Designing a minibinder for methylated-DNA--protein-cysteine methyltransferase

The target is methylated-DNA--protein-cysteine methyltransferase.

Target sequence: MKNIIPGYFYIFDTPFGLLKIEELNNEIIKIELNKPTSNRTFKLTKLLEESFKEIDEFLKGKRKKFTFKINPIGTEFQKSVWKALLNIPYGEVKTYKDIAIAIGNPKACRAVGLANNKNPIPIVIPCHRVIGSNGKLTGYAYGLSIKSHLLNLEKGAK

Starting binder: MVREVLRKIEAILDEIRDDVIEKLKENRQNPELKAFLQGQIKELAKINSKLHDIMDKLEEMERQ

Computed backbone of the complex, before any changes:
């Protein structure tokens, strides 16, 4: 029997598969694709329902910004990277070097790439908007086809 | 004793939920079955919410 930990989760269907959204202390803390279980309490809260409504609108090209609160849990370095990702405007891309410069550590491209891959709240924290310096798509937790789809969605919805 | 029984009921609900989710995962391309399984997931969430309301009320009563 698994121990229940604080917070809530629910499961939503998307074109990419089942999306799990987790909350803690009335903030979204995690979004995972195709990993539909959790040790948190299974409950469709108002926050989970509203956050998915915004994500669904985004995936349909009808939304560019999110309004719900997020709290990505990680190291201070990871959080600085994720904060810099949030500054990338819809429909634009940056390189890993651009992000390393933005956080004040221009030699940290590899570490930025690792932090980008560890993003706990994909789609909302736009790790898909970071590409290699040669313009090539590199690394994405859920595969390059999903990354390419998100980038094309944003380009077409401009 | 009552709290222990409620936790066992929650564990059973969690097991049923995981079975339904696995079936949904396997049948996402069948719109009628998908809709049915999504409805089952919604009902399981309602039952779980009511269970937690009861557990919260028991905790309040025990603090008095």

All structures and binding outcomes here are computed predictions, with no affinity measurements behind them.

Mutant 1. In the binder's second helix, Ile41 and Ala45 rest against target Tyr10 and Phe42, while Leu44 grazes that phenylalanine. What do p.Ile41Asp, p.Leu44Met and p.Ala45Gln do together?

Result: The mutant ranks far worse than the start, which remains the running best. No reliable bound arrangement emerges, probably because charged and polar side chains suit the aromatic surface poorly.

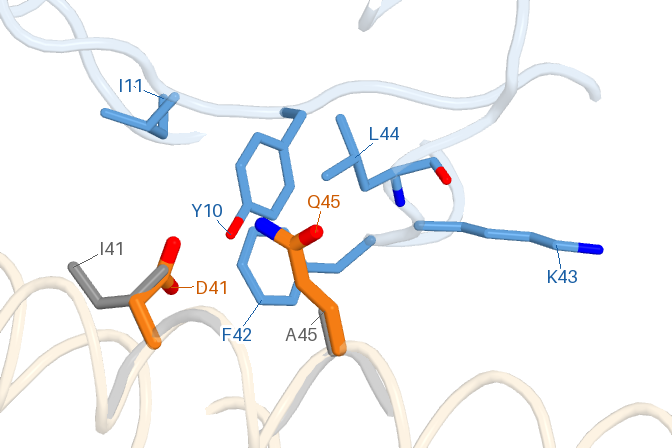
Substitutions p.Ala45Gln and p.Ile41Asp are overlaid on the earlier pose near target Tyr10 and Phe42, with old side chains gray, new ones orange and target residues blue. These views use one predicted model apiece and draw its polar contacts as dashes; a bond that most other predictions lack is treated as absent in the text.

Mutant 2. In the binder's first helix, Glu10 touches target Ile4, and Leu24 touches target Leu18. Binder loop residue Arg28 forms a salt bridge with target Asp13, hydrogen-bonds to the target's Thr14 backbone and lies against its Gly17 and Leu18. How do p.Glu10Ser, p.Leu24Ala and p.Arg28Lys fare?

Result: They are predicted to weaken binding greatly, and the binder cannot be placed with confidence. Lysine keeps the charge but may miss arginine's hydrogen-bonding geometry, while alanine offers less nonpolar surface than leucine.

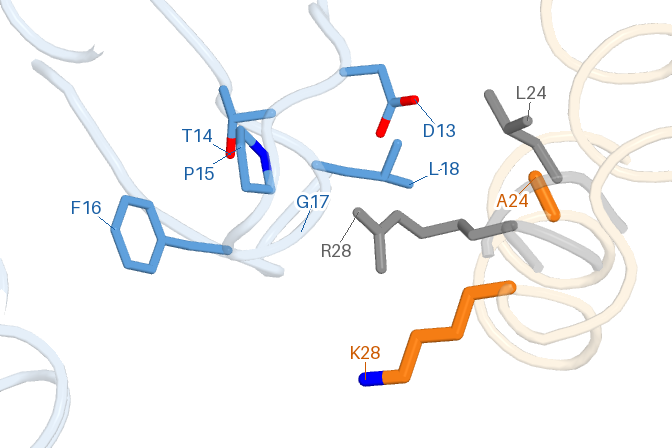
Substitutions p.Arg28Lys and p.Leu24Ala appear with target Asp13, Thr14 and Leu18.

Mutant 3. Binder Ala11, in the first helix, has no lasting contact with the target. Does p.Ala11Gly matter?

Result: The ranking is essentially unchanged, so the running best stays. Glycine makes no steady contact either, which probably explains the tolerance.

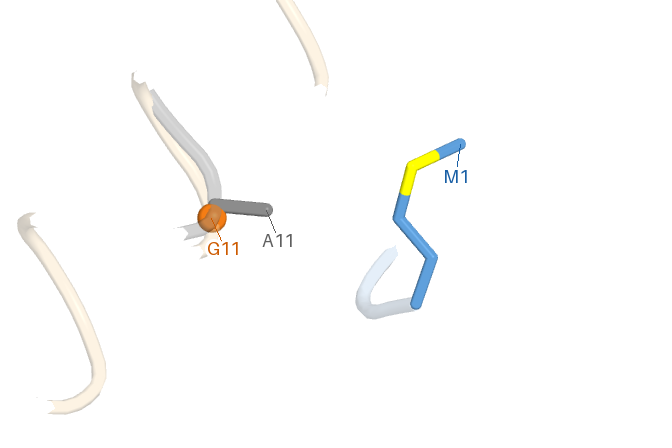
Substitution p.Ala11Gly is shown with target Met1.

Mutant 4. Along the binder's first helix, Lys8 brushes target Met1, Glu10 meets target Ile4, and Arg17 lies against target Phe42. What follows from p.Lys8Leu, p.Glu10Asp and p.Arg17Glu?

Result: This combination ranks far worse and yields no dependable pose. Placing a carboxylate beside the aromatic ring is a plausible cause, though the substitutions cannot be separated.

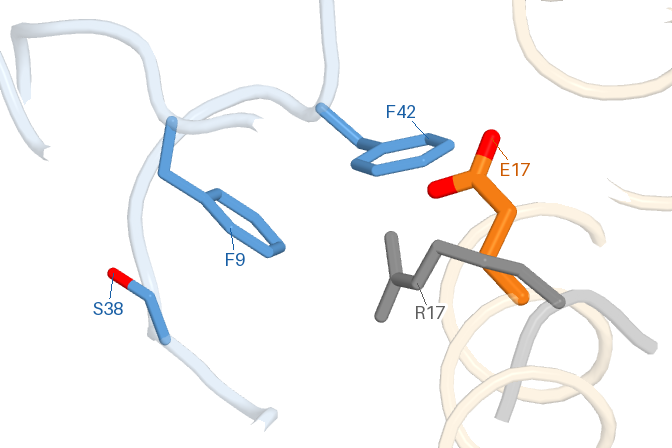
Substitution p.Arg17Glu appears with target Phe9, Ser38 and Phe42.

Mutant 5. Binder Ser49, in the second helix, only grazes target Lys43. What does p.Ser49Gly do?

Result: It is predicted to strengthen binding and joins the running best. Gly49 merely skims target Phe42 and Lys43, so the contacts do not explain the gain.

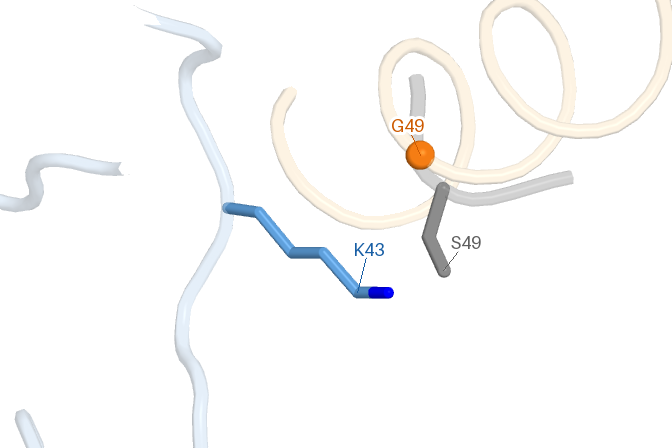
Substitution p.Ser49Gly is drawn beside target Lys43.

Mutant 6. In the binder's first helix, Arg17 rests on target Phe42, and Lys25 on target Leu18. How do p.Arg17Ile and p.Lys25Gln compare?

Result: The pair ranks better, and both are carried forward. Ile17 still meets target Phe42, while Gln25 keeps target Leu18, adds target Pro36 and hydrogen-bonds to the target's Asn34 backbone. Binder Asp14 now touches target Lys2, and binder Asp18 forms a salt bridge with that lysine and contacts target Thr37. These additions may outweigh a lost backbone hydrogen bond between binder Lys42 and target Tyr10.

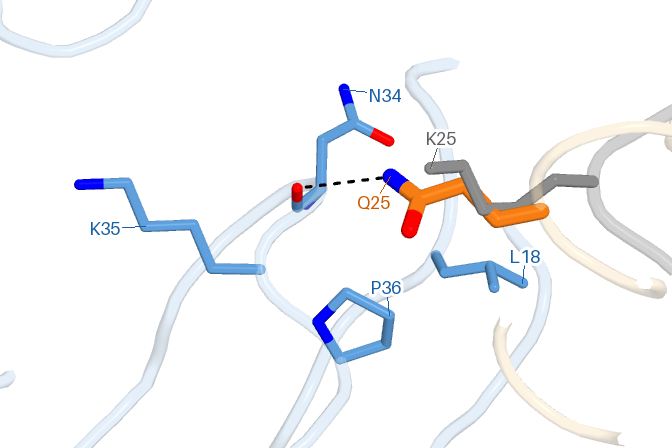
Substitution p.Lys25Gln appears with target Leu18, Asn34 and Pro36.

Mutant 7. Binder Met1, at the chain's tip, has no steady target partner. Binder Ile17 touches target Phe42, whose backbone hydrogen-bonds with Asn48 of the binder's second helix. What comes of p.Met1Asp, p.Ile17Arg and p.Asn48Ser?

Result: Binding is predicted to weaken. Asp1 stays free, Arg17 meets target Phe9 and Phe42, and Ser48 touches the latter without the hydrogen bond. Binder His52 gains a hydrogen bond to target Thr41, but binder Asp14, Asp18 and Ile21 lose their packing against target Lys2, Thr37 and Phe9, respectively. The losses may together exceed the gains.

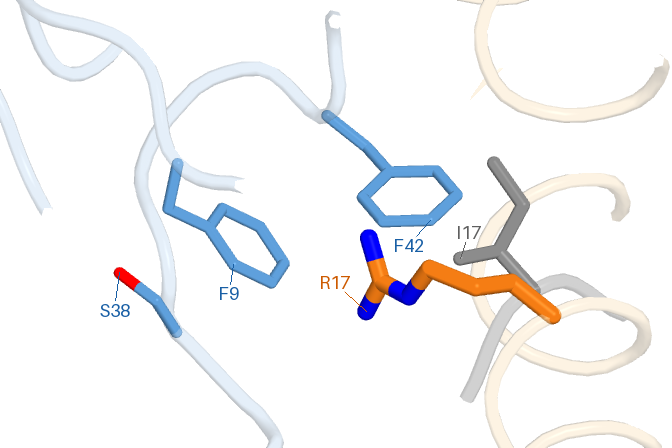
Substitution p.Ile17Arg is shown with target Phe9, Ser38 and Phe42.

Mutant 8. Binder Gln25 contacts target Leu18, Asn34 and Pro36; binder Arg28 engages target Asp13, Thr14, Gly17 and Leu18; and binder Ala45 faces target Tyr10 and Phe42. What happens with p.Gln25Glu, p.Arg28Lys and p.Ala45Asn?

Result: The mutant ranks far worse, with no trustworthy placement. These substitutions may disturb both the loop's polar contacts and the close fit against the aromatic rings.

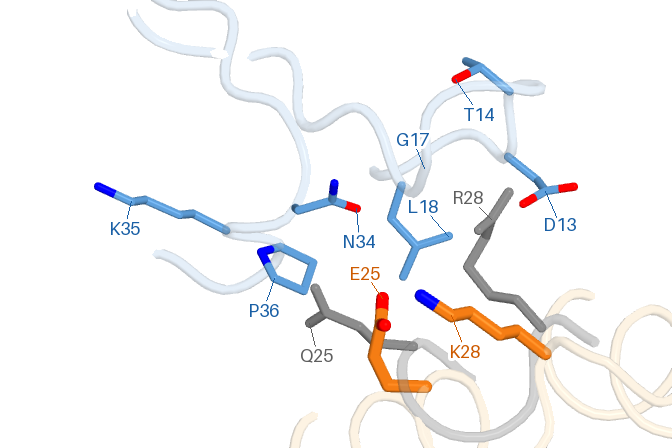
Substitutions p.Arg28Lys and p.Gln25Glu are overlaid on the earlier pose near target Asp13, Leu18 and Asn34.

Mutant 9. Ile21, in the binder's first helix, nestles among target Phe9, Ile11, Pro36, Thr37 and Phe42. In its second helix, Ile41 meets target Tyr10 and Phe42, and Asp53 forms a salt bridge with target Lys43. How do p.Ile21Met, p.Ile41Met and p.Asp53Lys fare?

Result: They are predicted to weaken binding sharply. Met21 keeps the same neighbours, Met41 trades target Tyr10 for target Ile11, and Lys53 has no steady partner. The broken salt bridge may be responsible, as may replacing branched isoleucines with more flexible methionines.

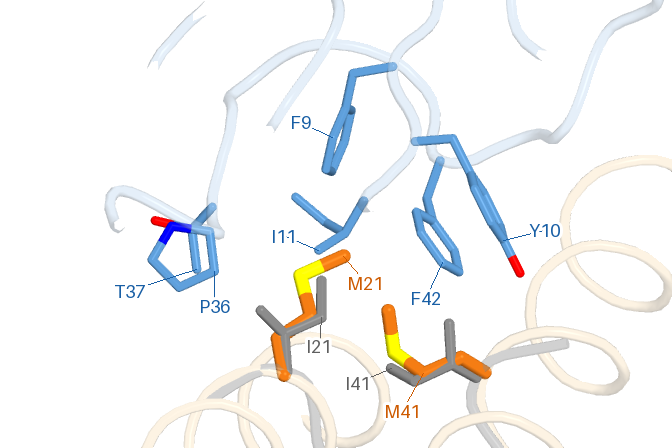
Substitutions p.Ile21Met and p.Ile41Met appear with target Tyr10, Ile11, Pro36 and Phe42.

Mutant 10. Binder Ile17 lies against target Phe42, while binder Met61, late in the second helix, makes no lasting contact. What do p.Ile17Arg and p.Met61Ile do?

Result: The pair ranks worse. Ile61 remains unengaged, and Arg17 keeps target Phe42 but approaches the positively charged target Lys2. Binder Asp14, Asp18 and Ile21 lose the same packing as in mutant 7. Charge repulsion may contribute in this pose.

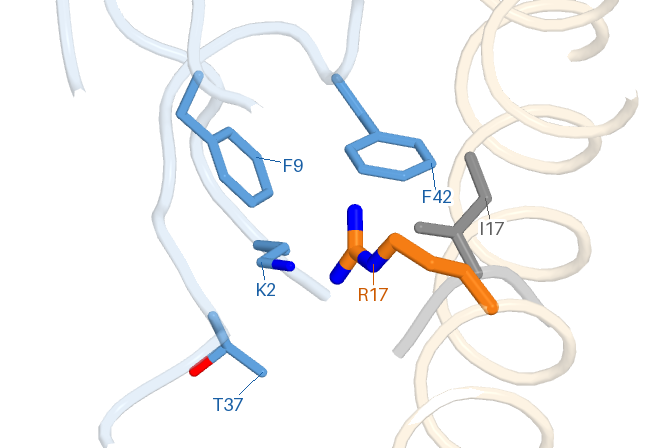
Substitution p.Ile17Arg is drawn with target Lys2, Phe9 and Phe42.

Mutant 11. Binder Asn48 hydrogen-bonds to the backbone of target Phe42. What does p.Asn48Ser do alone?

Result: It is predicted to weaken binding, although Ser48 makes the same bond. The shorter side chain might do so with poorer geometry, but the contacts themselves offer no explanation.

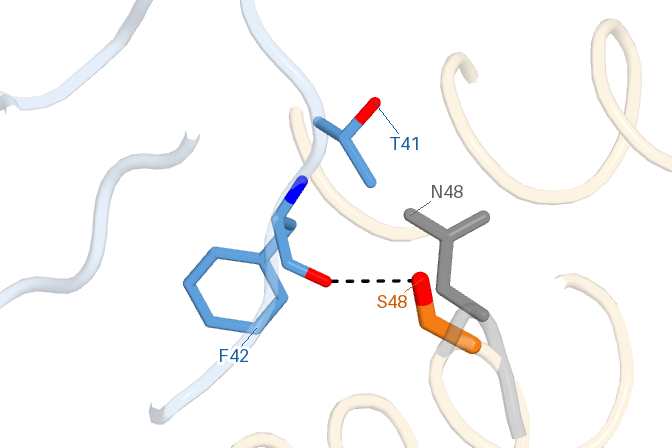
Substitution p.Asn48Ser appears beside target Thr41 and Phe42.

Mutant 12. Asp14, in the binder's first helix, touches target Lys2 and Ile4, and binder Asn48 bonds to the target's Phe42 backbone. What follows from p.Asp14Tyr and p.Asn48Trp?

Result: This mutant ranks far worse. Tyr14 keeps its neighbours and adds hydrogen bonds to the backbone of target Ser38 and Asn39. Trp48 gives up its backbone bond and lies against target Ile4 and Thr41. Binder Ile21 loses target Thr37, and binder Ile41 loses target Tyr10, suggesting that the added bulk disturbs the central packing.

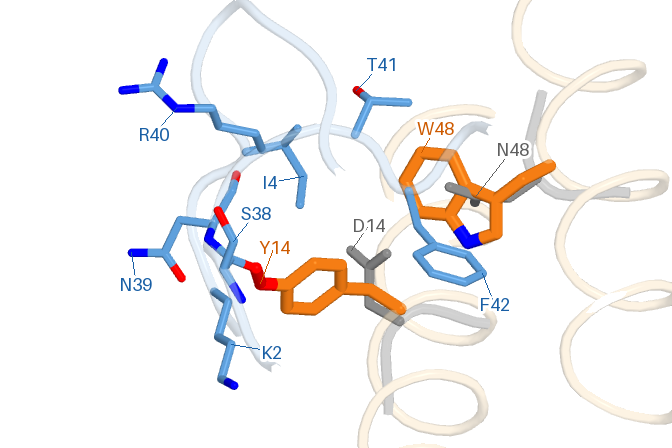
Substitutions p.Asp14Tyr and p.Asn48Trp are shown with target Ile4, Ser38, Asn39 and Thr41.

Mutant 13. Binder Ile17 rests on target Phe42, and binder Gly49 skims target Lys43. What comes of restoring the starting residues with p.Ile17Arg and p.Gly49Ser?

Result: The reversal ranks worse. Ser49 still only brushes target Lys43, while Arg17 meets target Phe9 and Phe42 but nears target Lys2. Binder Asp14 and Asp18 lose that lysine, and Asp18 also loses target Thr37. Both repulsion and removal of the favorable glycine could contribute.

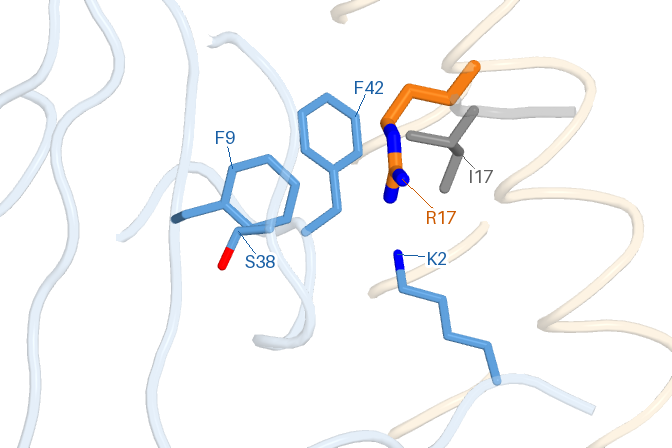
Substitution p.Ile17Arg appears with target Lys2, Phe9, Ser38 and Phe42.

Mutant 14. Binder Glu10 now only grazes target Ile4, binder Ile17 contacts target Phe42, and Gln38, in the binder's second helix, brushes target Asp13. How do p.Glu10Ala, p.Ile17Arg and p.Gln38Met fare?

Result: They are predicted to strengthen binding, and all enter the running best. Ala10 has no steady partner, Met38 lightly touches target Ile11, Phe12 and Asp13, and Arg17 lies against target Phe9 and Phe42 without crowding target Lys2. Binder Arg28 gains a hydrogen bond to the target's Pro15 backbone, and binder Lys34 gains packing against target Asp13. The packing losses of mutant 10 recur, so they cannot alone decide the ranking. The value of Arg17 seems to depend on its companions, and no single substitution earns the credit.

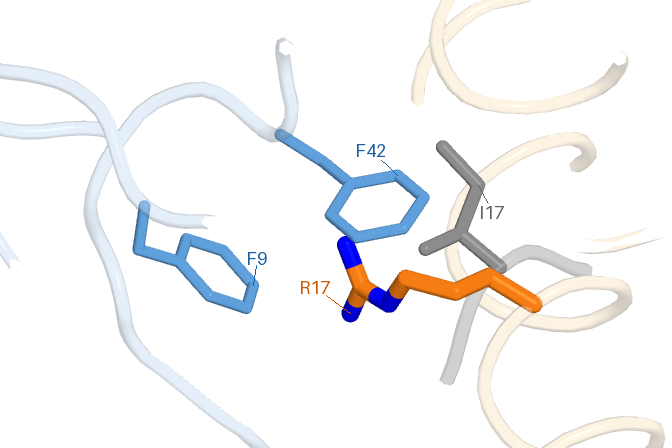
Substitution p.Ile17Arg is shown beside target Phe9 and Phe42.

Mutant 15. Binder Arg28 bonds to the target's Pro15 backbone, binder Leu44 grazes target Phe42, and binder Ala45 sits against target Tyr10 and Phe42. What happens with p.Arg28Leu, p.Leu44Ile and p.Ala45Leu?

Result: The mutant ranks far worse, and no convincing complex is modelled. Leucine cannot supply arginine's side-chain hydrogen bond, and at position 45 it may be too large despite being nonpolar.

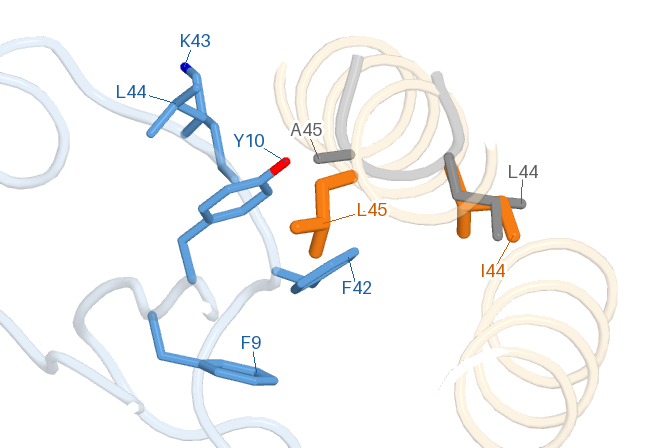
Substitutions p.Ala45Leu and p.Leu44Ile are overlaid on the earlier pose near target Tyr10 and Phe42.

Mutant 16. Binder Ala45 contacts target Tyr10 and Phe42, and binder Asn48 bonds to the latter's backbone. What do p.Ala45Gly and p.Asn48Ser do?

Result: Binding is predicted to weaken greatly. Ser48 keeps the bond and rests against target Phe42, but Gly45 scarcely reaches either aromatic residue. Binder Ile41 loses target Tyr10, and binder Arg28 loses its bond to target Pro15. Removing alanine's methyl group probably adds to the cost that serine shows alone.

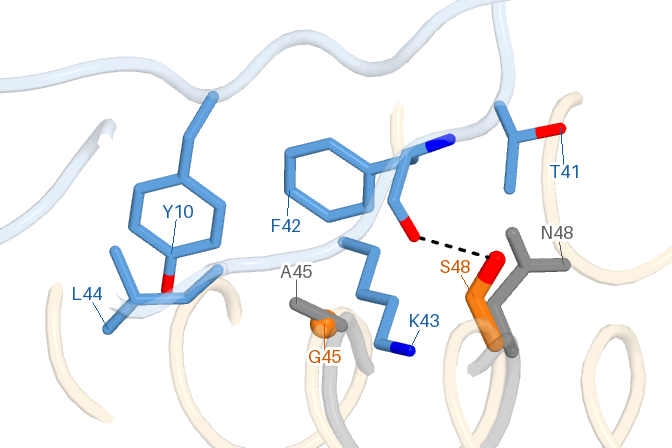
Substitutions p.Ala45Gly and p.Asn48Ser appear with target Tyr10, Thr41 and Phe42.

Mutant 17. Binder Lys8 brushes target Met1, binder Leu24 meets target Leu18, and binder Ala45 faces target Tyr10 and Phe42. How do p.Lys8Arg, p.Leu24Arg and p.Ala45Asn compare?

Result: They rank far worse, and the binder adopts a different pose. Arg8 has no steady contact, while Arg24 keeps target Leu18 and forms a salt bridge with target Asp13. Asn45 touches target Phe9 and Phe42 and hydrogen-bonds to the target's Pro36 backbone. The new polar contacts apparently fail to make up for the original fit.

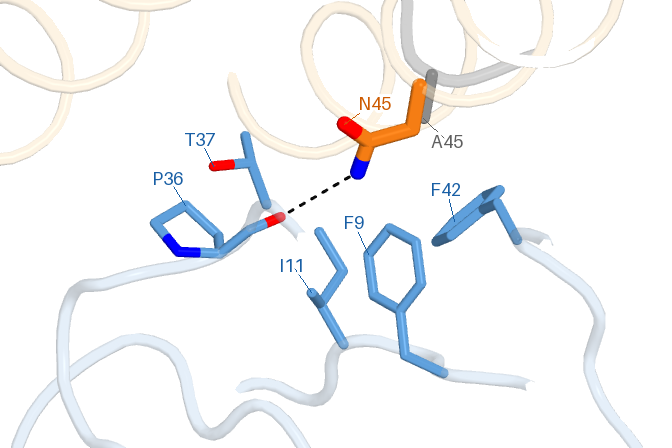
Substitution p.Ala45Asn is shown near target Phe9, Pro36 and Phe42, with the old binder overlaid on the new pose.

The best design overall is mutant 14, which ranks far better than the start and has a confidently predicted interface. It carries p.Glu10Ala, p.Lys25Gln, p.Gln38Met and p.Ser49Gly, with position 17 back at arginine.

Final binder: MVREVLRKIAAILDEIRDDVIEKLQENRQNPELKAFLMGQIKELAKINGKLHDIMDKLEEMERQ

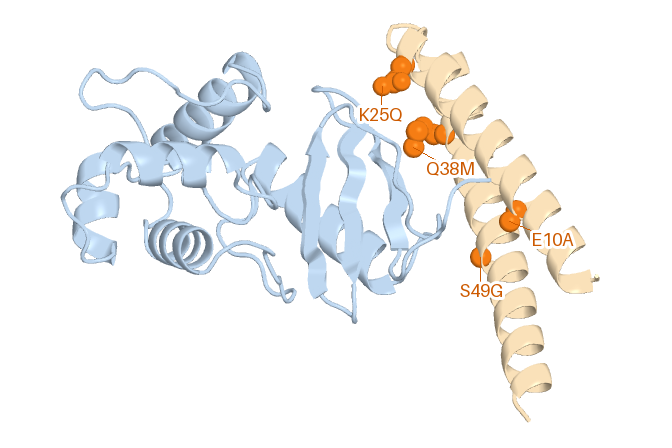
The whole final complex shows the target in pale blue and the binder in pale orange, with side chains that differ from the start as orange spheres.

The predictions favor a binder that fits closely over target Phe9, Tyr10, Ile11, Pro36 and Phe42. Branched nonpolar Ile21 and Ile41 and small Ala45 supply that fit from the binder, while its Leu24 and Gln25 cover target Leu18. Binder position 17 can meet target Phe42 with isoleucine or, in a suitable setting, arginine. Around this core, the favored polar links join binder Arg28 to the target's Pro15 backbone, binder Asn48 to the target's Phe42 backbone, binder Lys34 to target Asp13, and binder Asp53 to target Lys43. Binder Arg7 and His52 add packing against target Met1 and Thr41, respectively.

Single substitutions support asparagine over serine at binder position 48 and glycine over serine at 49; the other preferences are inferred from combined changes and modelled contacts. With that limit, the predictions favor leaving binder Ala45 and Arg28 intact and avoiding acidic residues at binder positions 17 and 41, great bulk at 48, charge reversal at 53, and positive charge close to target Lys2.